The target was a Cyanovirin-N domain-containing protein from Colletotrichum.

Target sequence: MRMQISLSLVAAAAVQLVAAGDFSKTCNSMSYFSTTLSAKCTNTDYEPYDEDTDIDLTRCLANVGGQVVCRPGSPSFKFCDCGLAGDKKTLNCRCTDSTGTKKASSLNLDTCLSNSNGSLRC

Starting nanobody, numbered sequentially along the chain: QVQLVESGGGLVQAGGSLRLSCAASGRTSSINMVGWFRQAPGKERESVAAIDLDNGRLHYADSVKGRFTISRDNSKNTVYLQMNSLKPEDTAVYYCAAETVDYDKMISGFDYWGQGTQVTVSS

Predicted complex (target, then binder):
């Protein structure tokens, strides 16, 4: 048994709850401007309530060859013009590739963002 | 389809105030967000503030928080930017822009822009 991984996973059981994705299941009132996503997200308090939260997506995303991708370990979110689609969870972007060409791409932010006790996290 | 007209720019001393207006006309029911942007000579255009017309949320750049206030009238056809405690670094052409909802497009962002209004803050 890989107990050294399981020891990290046991401590990371709390981390795994934090990094689950699917933020849109427990958040509402999403709004996106510049590089910041804002929302109201339900906390895990004894009597839960919605908290205002925002996250700067420059901490989470990368522009890879004109395509927006989720990459919180090595973010590089520059040279993109983005907005939320009508579903309020898909980010539609036009990002510049290394040749200077703007390319369209989309990212479902449920694959990238989670709600950790009322706070948006990637 | 959407036309935007800015007004209220001008020359003001540092520490002073100006109020910008953005009047929208045309197919205004499709507008999702109205934003203010600015561009100083030799610099890239930058985001200043925005109001989400769907949920009322306000957005501000860090450089203007506490000094600028975005608001709208009851008709939702005019958006204002109240600029207080102005600094020389606020000198720029200010643009109003609108983002519309288009569920069929893969590209989104601010598609409609006004012609801009000059704001000059003297020291």

Every structure and binding effect described here was predicted by computation, not measured.

## Mutant 1: positions 50, 107 and 110

A50->R/I107->L/F110->V was predicted to be strongly deleterious, and the starting nanobody remained the template, the design on which the next mutant was built. The nanobody's A50 in CDR2 and F110 in CDR3 had both rested against target F33, while I107 only grazed target N92. The mutant could not be placed reliably on the target. A long, charged arginine and a smaller valine may both have spoiled the fit around F33, but their effects could not be separated.

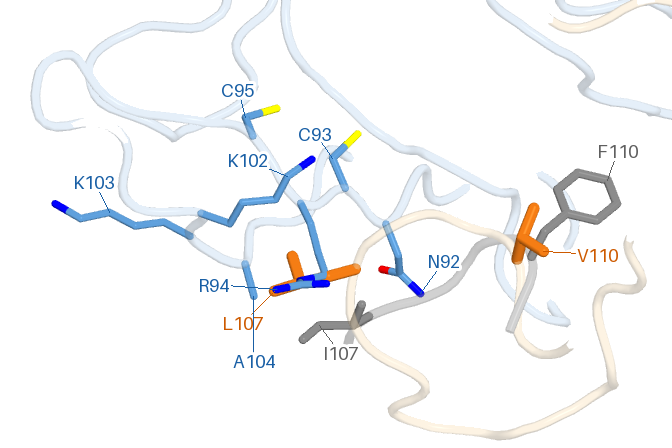
I107->L and F110->V are overlaid on the template's pose near target N92, C93, R94 and A104, with old side chains gray, new ones orange and target residues blue. Each close-up shows one of several predicted models, with close polar atoms joined by dashes; a bond that most other predictions lack is treated as absent in the text.

## Mutant 2: position 50

With A50->I alone, the nanobody was far less likely to bind, by the model, and again no dependable complex emerged. Isoleucine is nonpolar like alanine, but bulkier and branched. Since both larger residues tried here came with a loss of the pose, the space beside target F33 probably had room for little more than a methyl group.

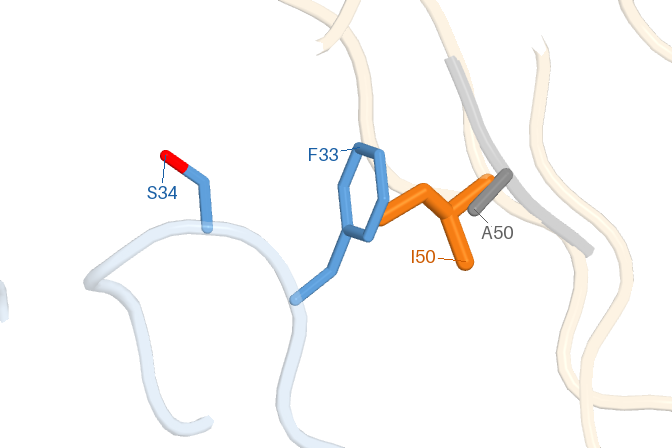
A50->I is overlaid on the template's pose beside target F33 and S34.

## Mutant 3: positions 57, 59 and 106

The prediction for R57->T/H59->L/M106->L was deleterious. In CDR2, R57 had lain across target S31, S38 and A39 and formed a salt bridge with the target's D52; threonine reached only S31. Leucine at 59 kept histidine's contact with target F33 but lost its packing and hydrogen bond with S31. Position 106 still just brushed target N92. The nanobody's N55 picked up a hydrogen bond to S31, apparently too little to offset the losses.

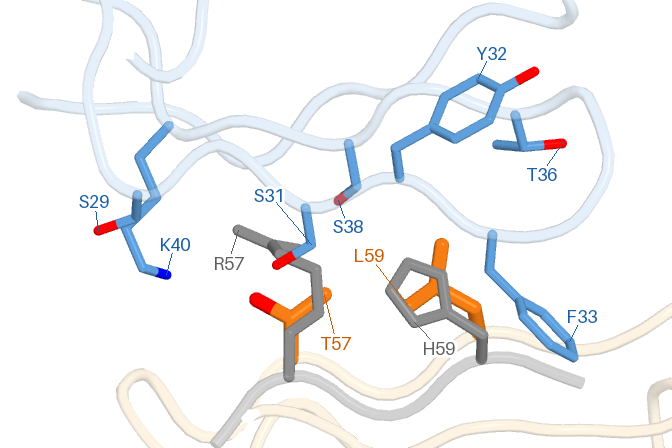
R57->T and H59->L are shown with target S31, Y32, F33 and S38.

## Mutant 4: positions 55 and 106

N55->M/M106->G made binding much less likely, by the model. The CDR2 asparagine had hydrogen-bonded to the backbone of target S29 and M30, whereas methionine merely leaned on S29. Glycine at 106 gave up a marginal contact with target N92. The nanobody's R57 gained a hydrogen bond to target S31, but its D52 lost hold of that serine and its N32 let go of target K88. Removing the amide may have unsettled the surrounding polar network, though a more flexible CDR3 could also have contributed.

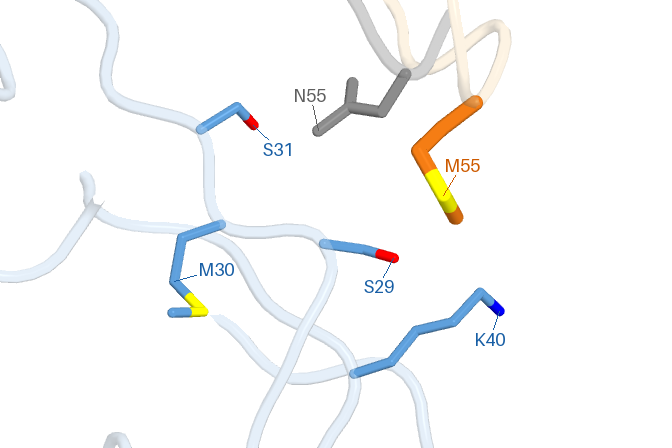
N55->M is shown with target S29, M30 and S31.

## Mutant 5: positions 32, 57 and 99

N32->M/R57->T/E99->Y was predicted to be beneficial and became the template. In CDR3, E99 had scarcely reached target G83 and L84; tyrosine packed against G83 and hydrogen-bonded to the L84 backbone. Glycine leaves the main chain exposed, offering a flat surface that can suit a ring. New packing also appeared between the nanobody's H59, M106 and S108 and target Y32, S105 and C93, respectively.

The other two mutations gave up contacts: M32 in CDR1 lost the hydrogen bond to target K88, and T57 retained only S31. Arginine's salt bridge was thus dispensable in this combination.

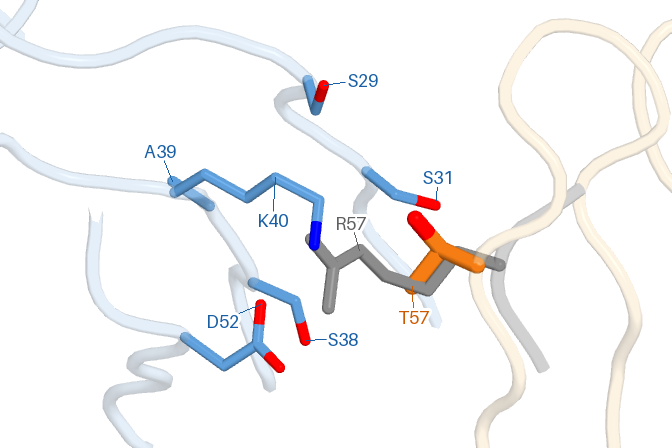
R57->T is shown with target S31, S38, A39 and D52.

## Mutant 6: positions 33 and 103

By the model, M33->L/Y103->S was more likely to bind, so both mutations were carried forward. Methionine in CDR1 had packed against target F33, while leucine only skimmed S31, Y32 and F33. Serine in CDR3 dropped the tyrosine's contact with target G86, and the nanobody's M106 and S108 lost their recent packing. These contact changes did not explain the gain.

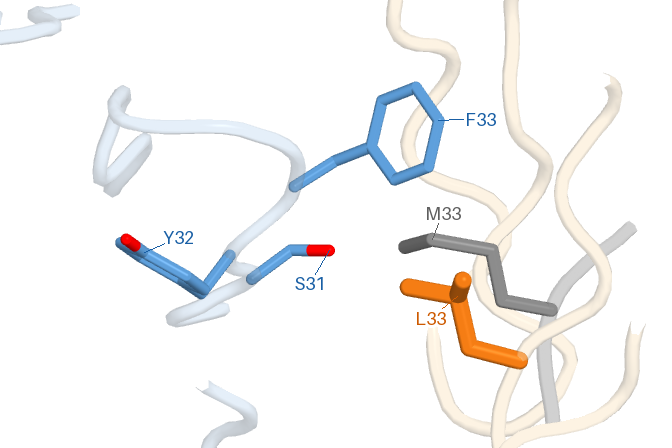
M33->L is shown with target S31, Y32 and F33.

## Mutant 7: position 99

Y99->E, which restored the starting residue, was predicted to be deleterious. Tyrosine's packing against target G83 gave way to a faint contact with L84, although the nanobody's M106 gained a backbone hydrogen bond to target N92. This single reversal showed that the model preferred tyrosine here, and suggested that it had supplied at least part of the gain in mutant 5.

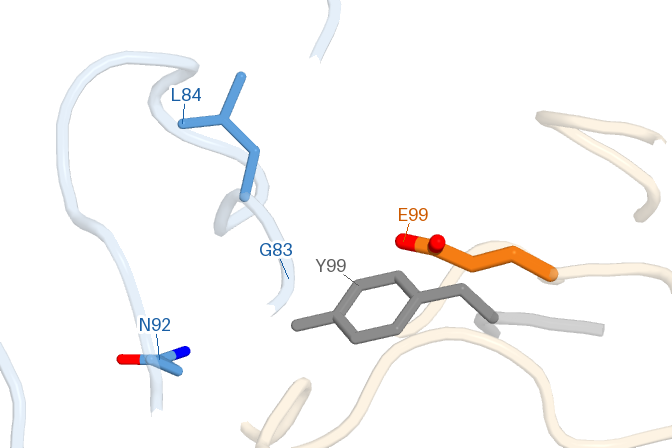
Y99->E is shown with target G83, L84 and N92.

## Mutant 8: position 52

The nanobody mutation D52->Y had a strongly deleterious predicted effect. This CDR2 aspartate had packed against target S31, hydrogen-bonded to it and formed a salt bridge with target K88. Tyrosine kept the packing and found the backbone of target Y32, but replaced neither polar interaction. The nanobody's N55 also lost its contacts with target S29 and M30, and framework F37 parted from target F33. The large ring probably displaced neighbors that a compact carboxylate had accommodated.

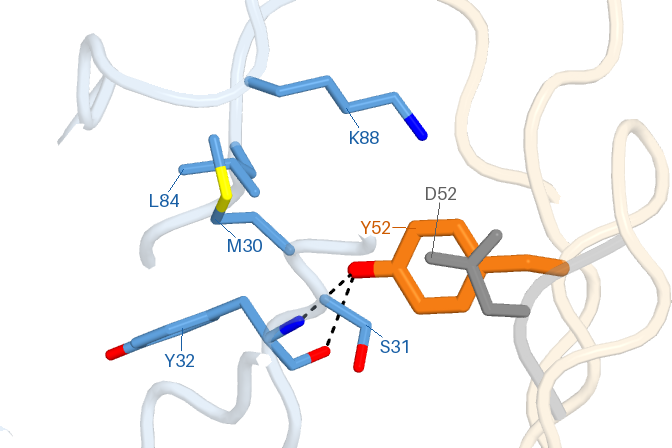
The nanobody's D52->Y is shown with target S31, Y32 and K88.

## Mutant 9: position 55

N55->D left the nanobody far less likely to bind, by the model. Asparagine had rested on target S29 and hydrogen-bonded to the M30 backbone; with aspartate, no reliable pose was found. The two have nearly the same shape, but aspartate cannot donate a side-chain hydrogen bond, and it added a negative charge near the nanobody's own D52 and D54. Methionine also lacks a donor, so both substitutions pointed toward a need for the amide.

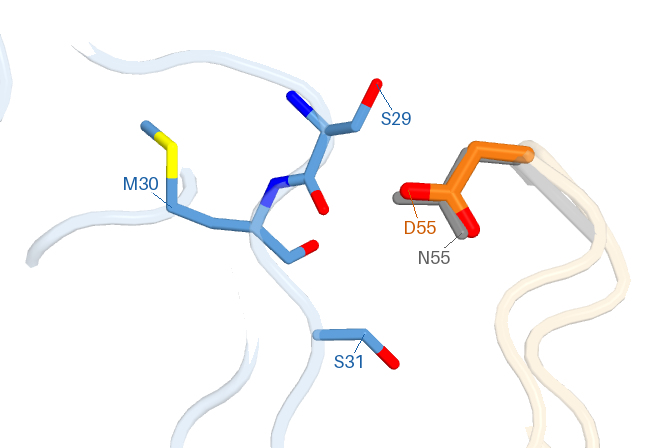
N55->D is overlaid on the template's pose near target S29, M30 and S31.

## Mutant 10: position 107

I107->L was predicted to be roughly neutral and was not kept. Isoleucine had by now settled against target N92, C93 and A104. Leucine packed only on N92, but the nanobody's Y99 gained packing with target L84 and a hydrogen bond to N92, perhaps in compensation. That tolerance hinted that positions 50 and 110 had caused the loss in mutant 1, although the template differed.

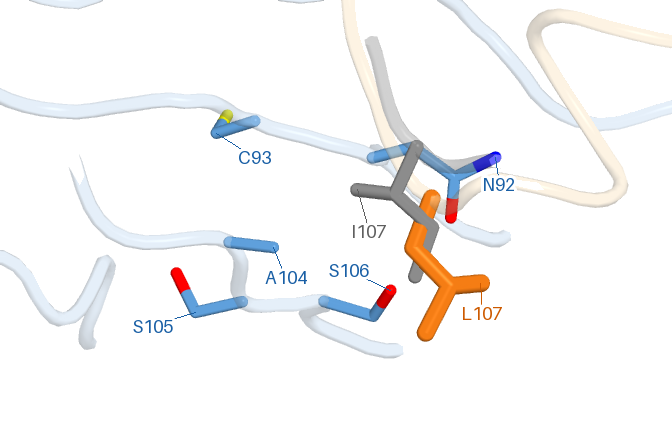
I107->L is shown with target N92, C93 and A104.

## Mutant 11: position 99

For Y99->D, the model indicated a lower likelihood of binding. The short aspartate hardly reached target G83, where the ring had packed. Both acidic residues had now fared worse than tyrosine, which suggested that this uncharged patch favored a broad surface over a carboxylate that is costly to remove from water.

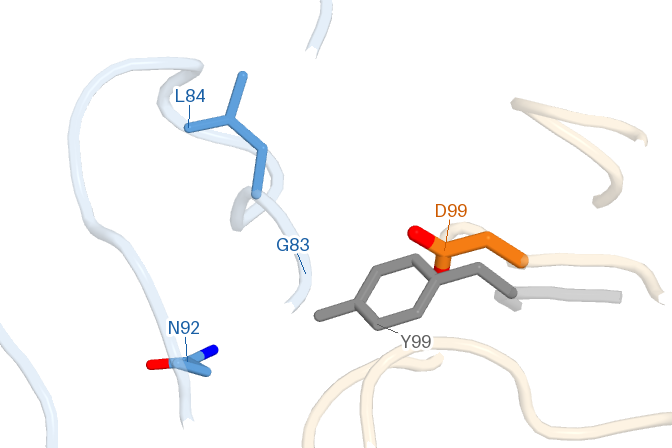
Y99->D is shown with target G83, L84 and N92.

## Mutant 12: positions 33 and 52

L33->V/D52->P was predicted to be highly deleterious. The template's L33 had touched target S31, Y32 and F33 only lightly, while its D52 engaged both S31 and K88. The mutant had no trustworthy placement. Proline offers neither a charge nor a side-chain hydrogen bond, and it constrains the backbone. Given the result with tyrosine, position 52 was the likelier cause, but valine was not tested alone.

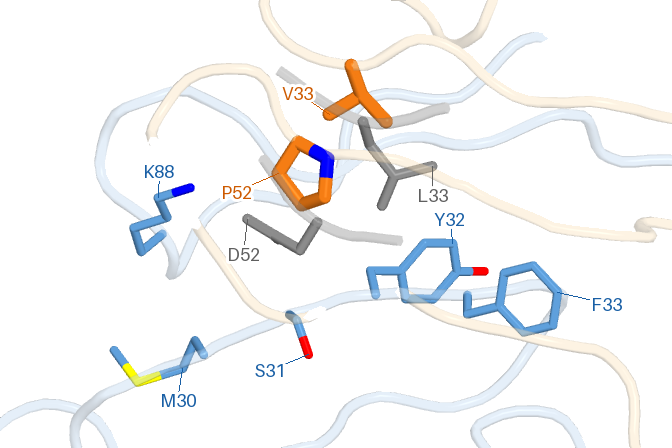
The nanobody's L33->V and D52->P are overlaid on the template's pose near target S31, Y32, F33 and K88.

## Mutant 13: position 101

V101->S raised the likelihood of binding, by the model, and became the template. Neither residue made a lasting contact with the target. Elsewhere in CDR3, however, Y99 gained a hydrogen bond to target N92, I107 packed against target S105, and S108 against target R94. The effect was presumably indirect: a small polar residue in place of a branched one may have let the loop settle more closely.

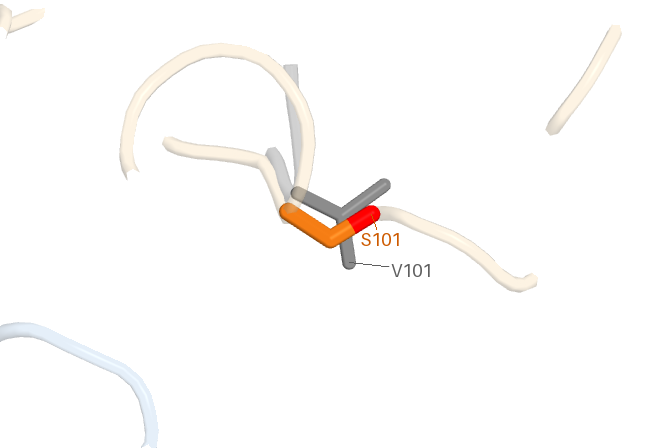
V101->S is shown, with no target residue close enough to be drawn.

## Mutant 14: positions 32, 57 and 109

The predicted effect of M32->Y/T57->R/G109->D was strongly deleterious. M32 and G109 had only skirted the target. Y32 now packed against target K88 and hydrogen-bonded to the L84 backbone. R57 regained its salt bridge with the target's D52 but sat near the positive K40, and D109 paired with target R94 but approached the negative D81.

Meanwhile, the nanobody's D54, Y99 and D104 lost contacts with target K88, N92 and A85, respectively. Charge repulsion and these displaced contacts may have outweighed the new salt bridges.

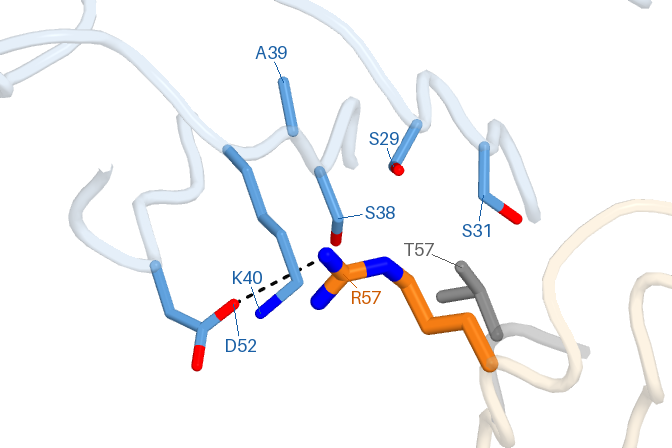
T57->R is shown with target S31, S38, K40 and D52.

## Mutant 15: positions 99, 104 and 110

Y99->R/D104->T/F110->Y was much less likely to bind, by the model. Arginine engaged target L84 in place of tyrosine's G83 and N92. D104 had packed against target A85 and hydrogen-bonded to N92 and the G86 backbone, while F110 had packed against target F33 and made a backbone hydrogen bond to D81. Neither replacement held any steady contact.

The pose shifted, and although the nanobody's D52 gained a salt bridge with target K88, its F37, D54 and H59 lost packing. Changing several CDR3 anchors together left the individual costs unknown.

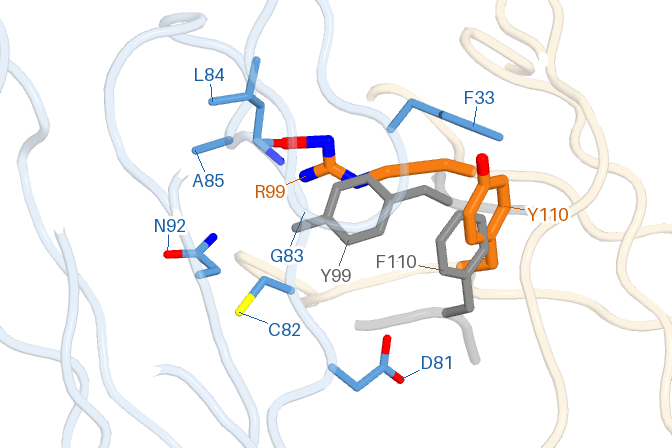
Y99->R and F110->Y are shown with target F33, D81, G83, L84 and N92.

## Mutant 16: positions 32, 109 and 110

M32->Y/G109->D/F110->L was predicted to be severely deleterious. Like the methionine before it, Y32 only brushed target L84 and K88. D109 lost glycine's light contacts, and L110 no longer held target F33 or D81. The nanobody's D54, Y99 and D104 lost the same contacts as in mutant 14, which cast suspicion on the shared M32->Y/G109->D pair. Removing the ring at 110 may have added to the damage.

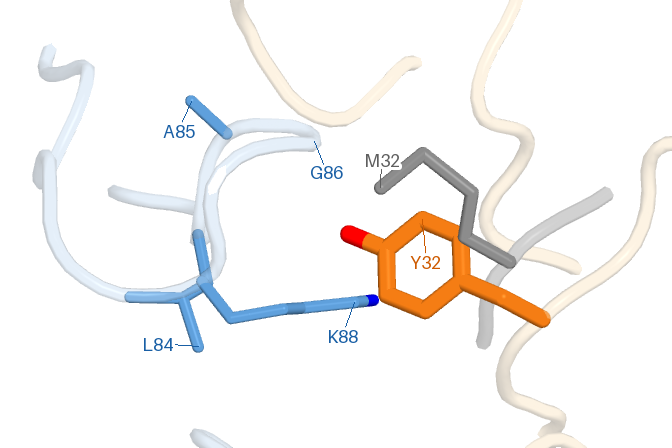
M32->Y is shown with target L84, A85, G86 and K88.

## Mutant 17: positions 59 and 107

With H59->L/I107->A, the modelled likelihood of binding fell sharply. Leucine kept only target F33, losing histidine's contacts with S31 and Y32; as in mutant 3, the nanobody's N55 gained a hydrogen bond to S31. Alanine kept target N92 but lost isoleucine's packing with A104 and S105 and its backbone hydrogen bond to R94. The nanobody's Y99, S108 and F110 also lost contacts, though Y99 gained one with target L84. Since leucine had been tolerated at 107, alanine was perhaps too small, but H59->L could have shared the blame.

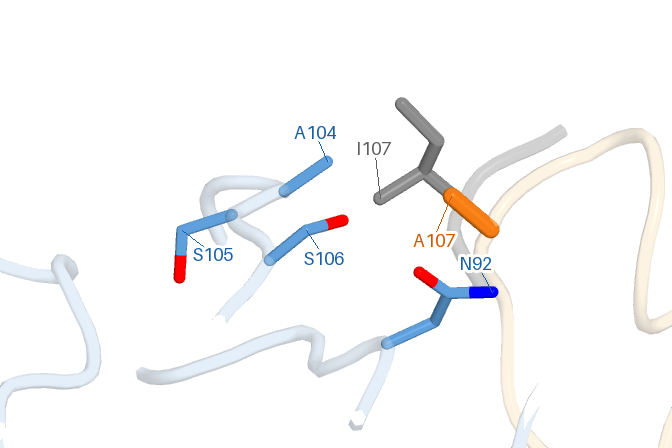
I107->A is shown with target N92, A104 and S105.

## The resulting design

The best design was mutant 13, carrying N32->M/M33->L/R57->T/E99->Y/V101->S/Y103->S. By the model, it was far more likely to bind than the starting nanobody, and its interface was predicted with confidence.

Final sequence: QVQLVESGGGLVQAGGSLRLSCAASGRTSSIMLVGWFRQAPGKERESVAAIDLDNGTLHYADSVKGRFTISRDNSKNTVYLQMNSLKPEDTAVYYCAAYTSDSDKMISGFDYWGQGTQVTVSS

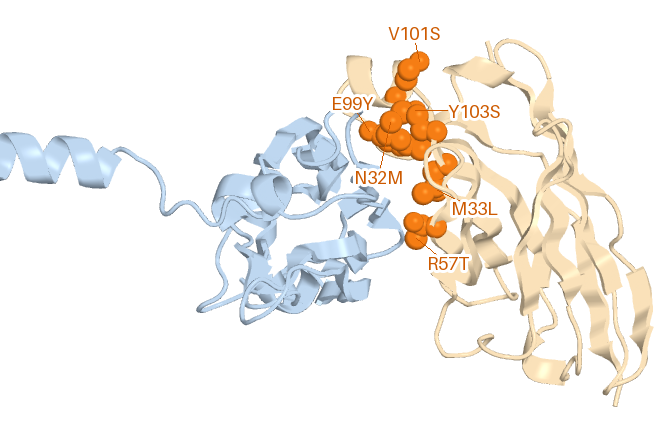
The final complex is shown with the target pale blue, the nanobody pale orange and the side chains that differ from the start as orange spheres.

The predictions favored a close fit around target F33, supplied by the nanobody's F37, S47, A50, H59 and F110. Position 50 appeared to need a very small side chain. Every replacement of H59 or F110 accompanied a loss, although always alongside other mutations. At target S29 to S31, the model favored precise polar chemistry: the nanobody's aspartate at 52 and asparagine at 55, with D54 pairing with target K88 nearby. Threonine sufficed at 57.

In CDR3, the predictions favored tyrosine at 99 over target G83, and isoleucine or leucine at 107 against target N92. D104 tied the loop to target G86 and N92, and serine was preferred to valine at 101, outside the contact surface. They argued against bulk at 50 or 52, loss of the amide at 55, acids at 99 and the M32->Y/G109->D pair, and they did not reward new salt bridges that came with like charges nearby and the loss of existing contacts.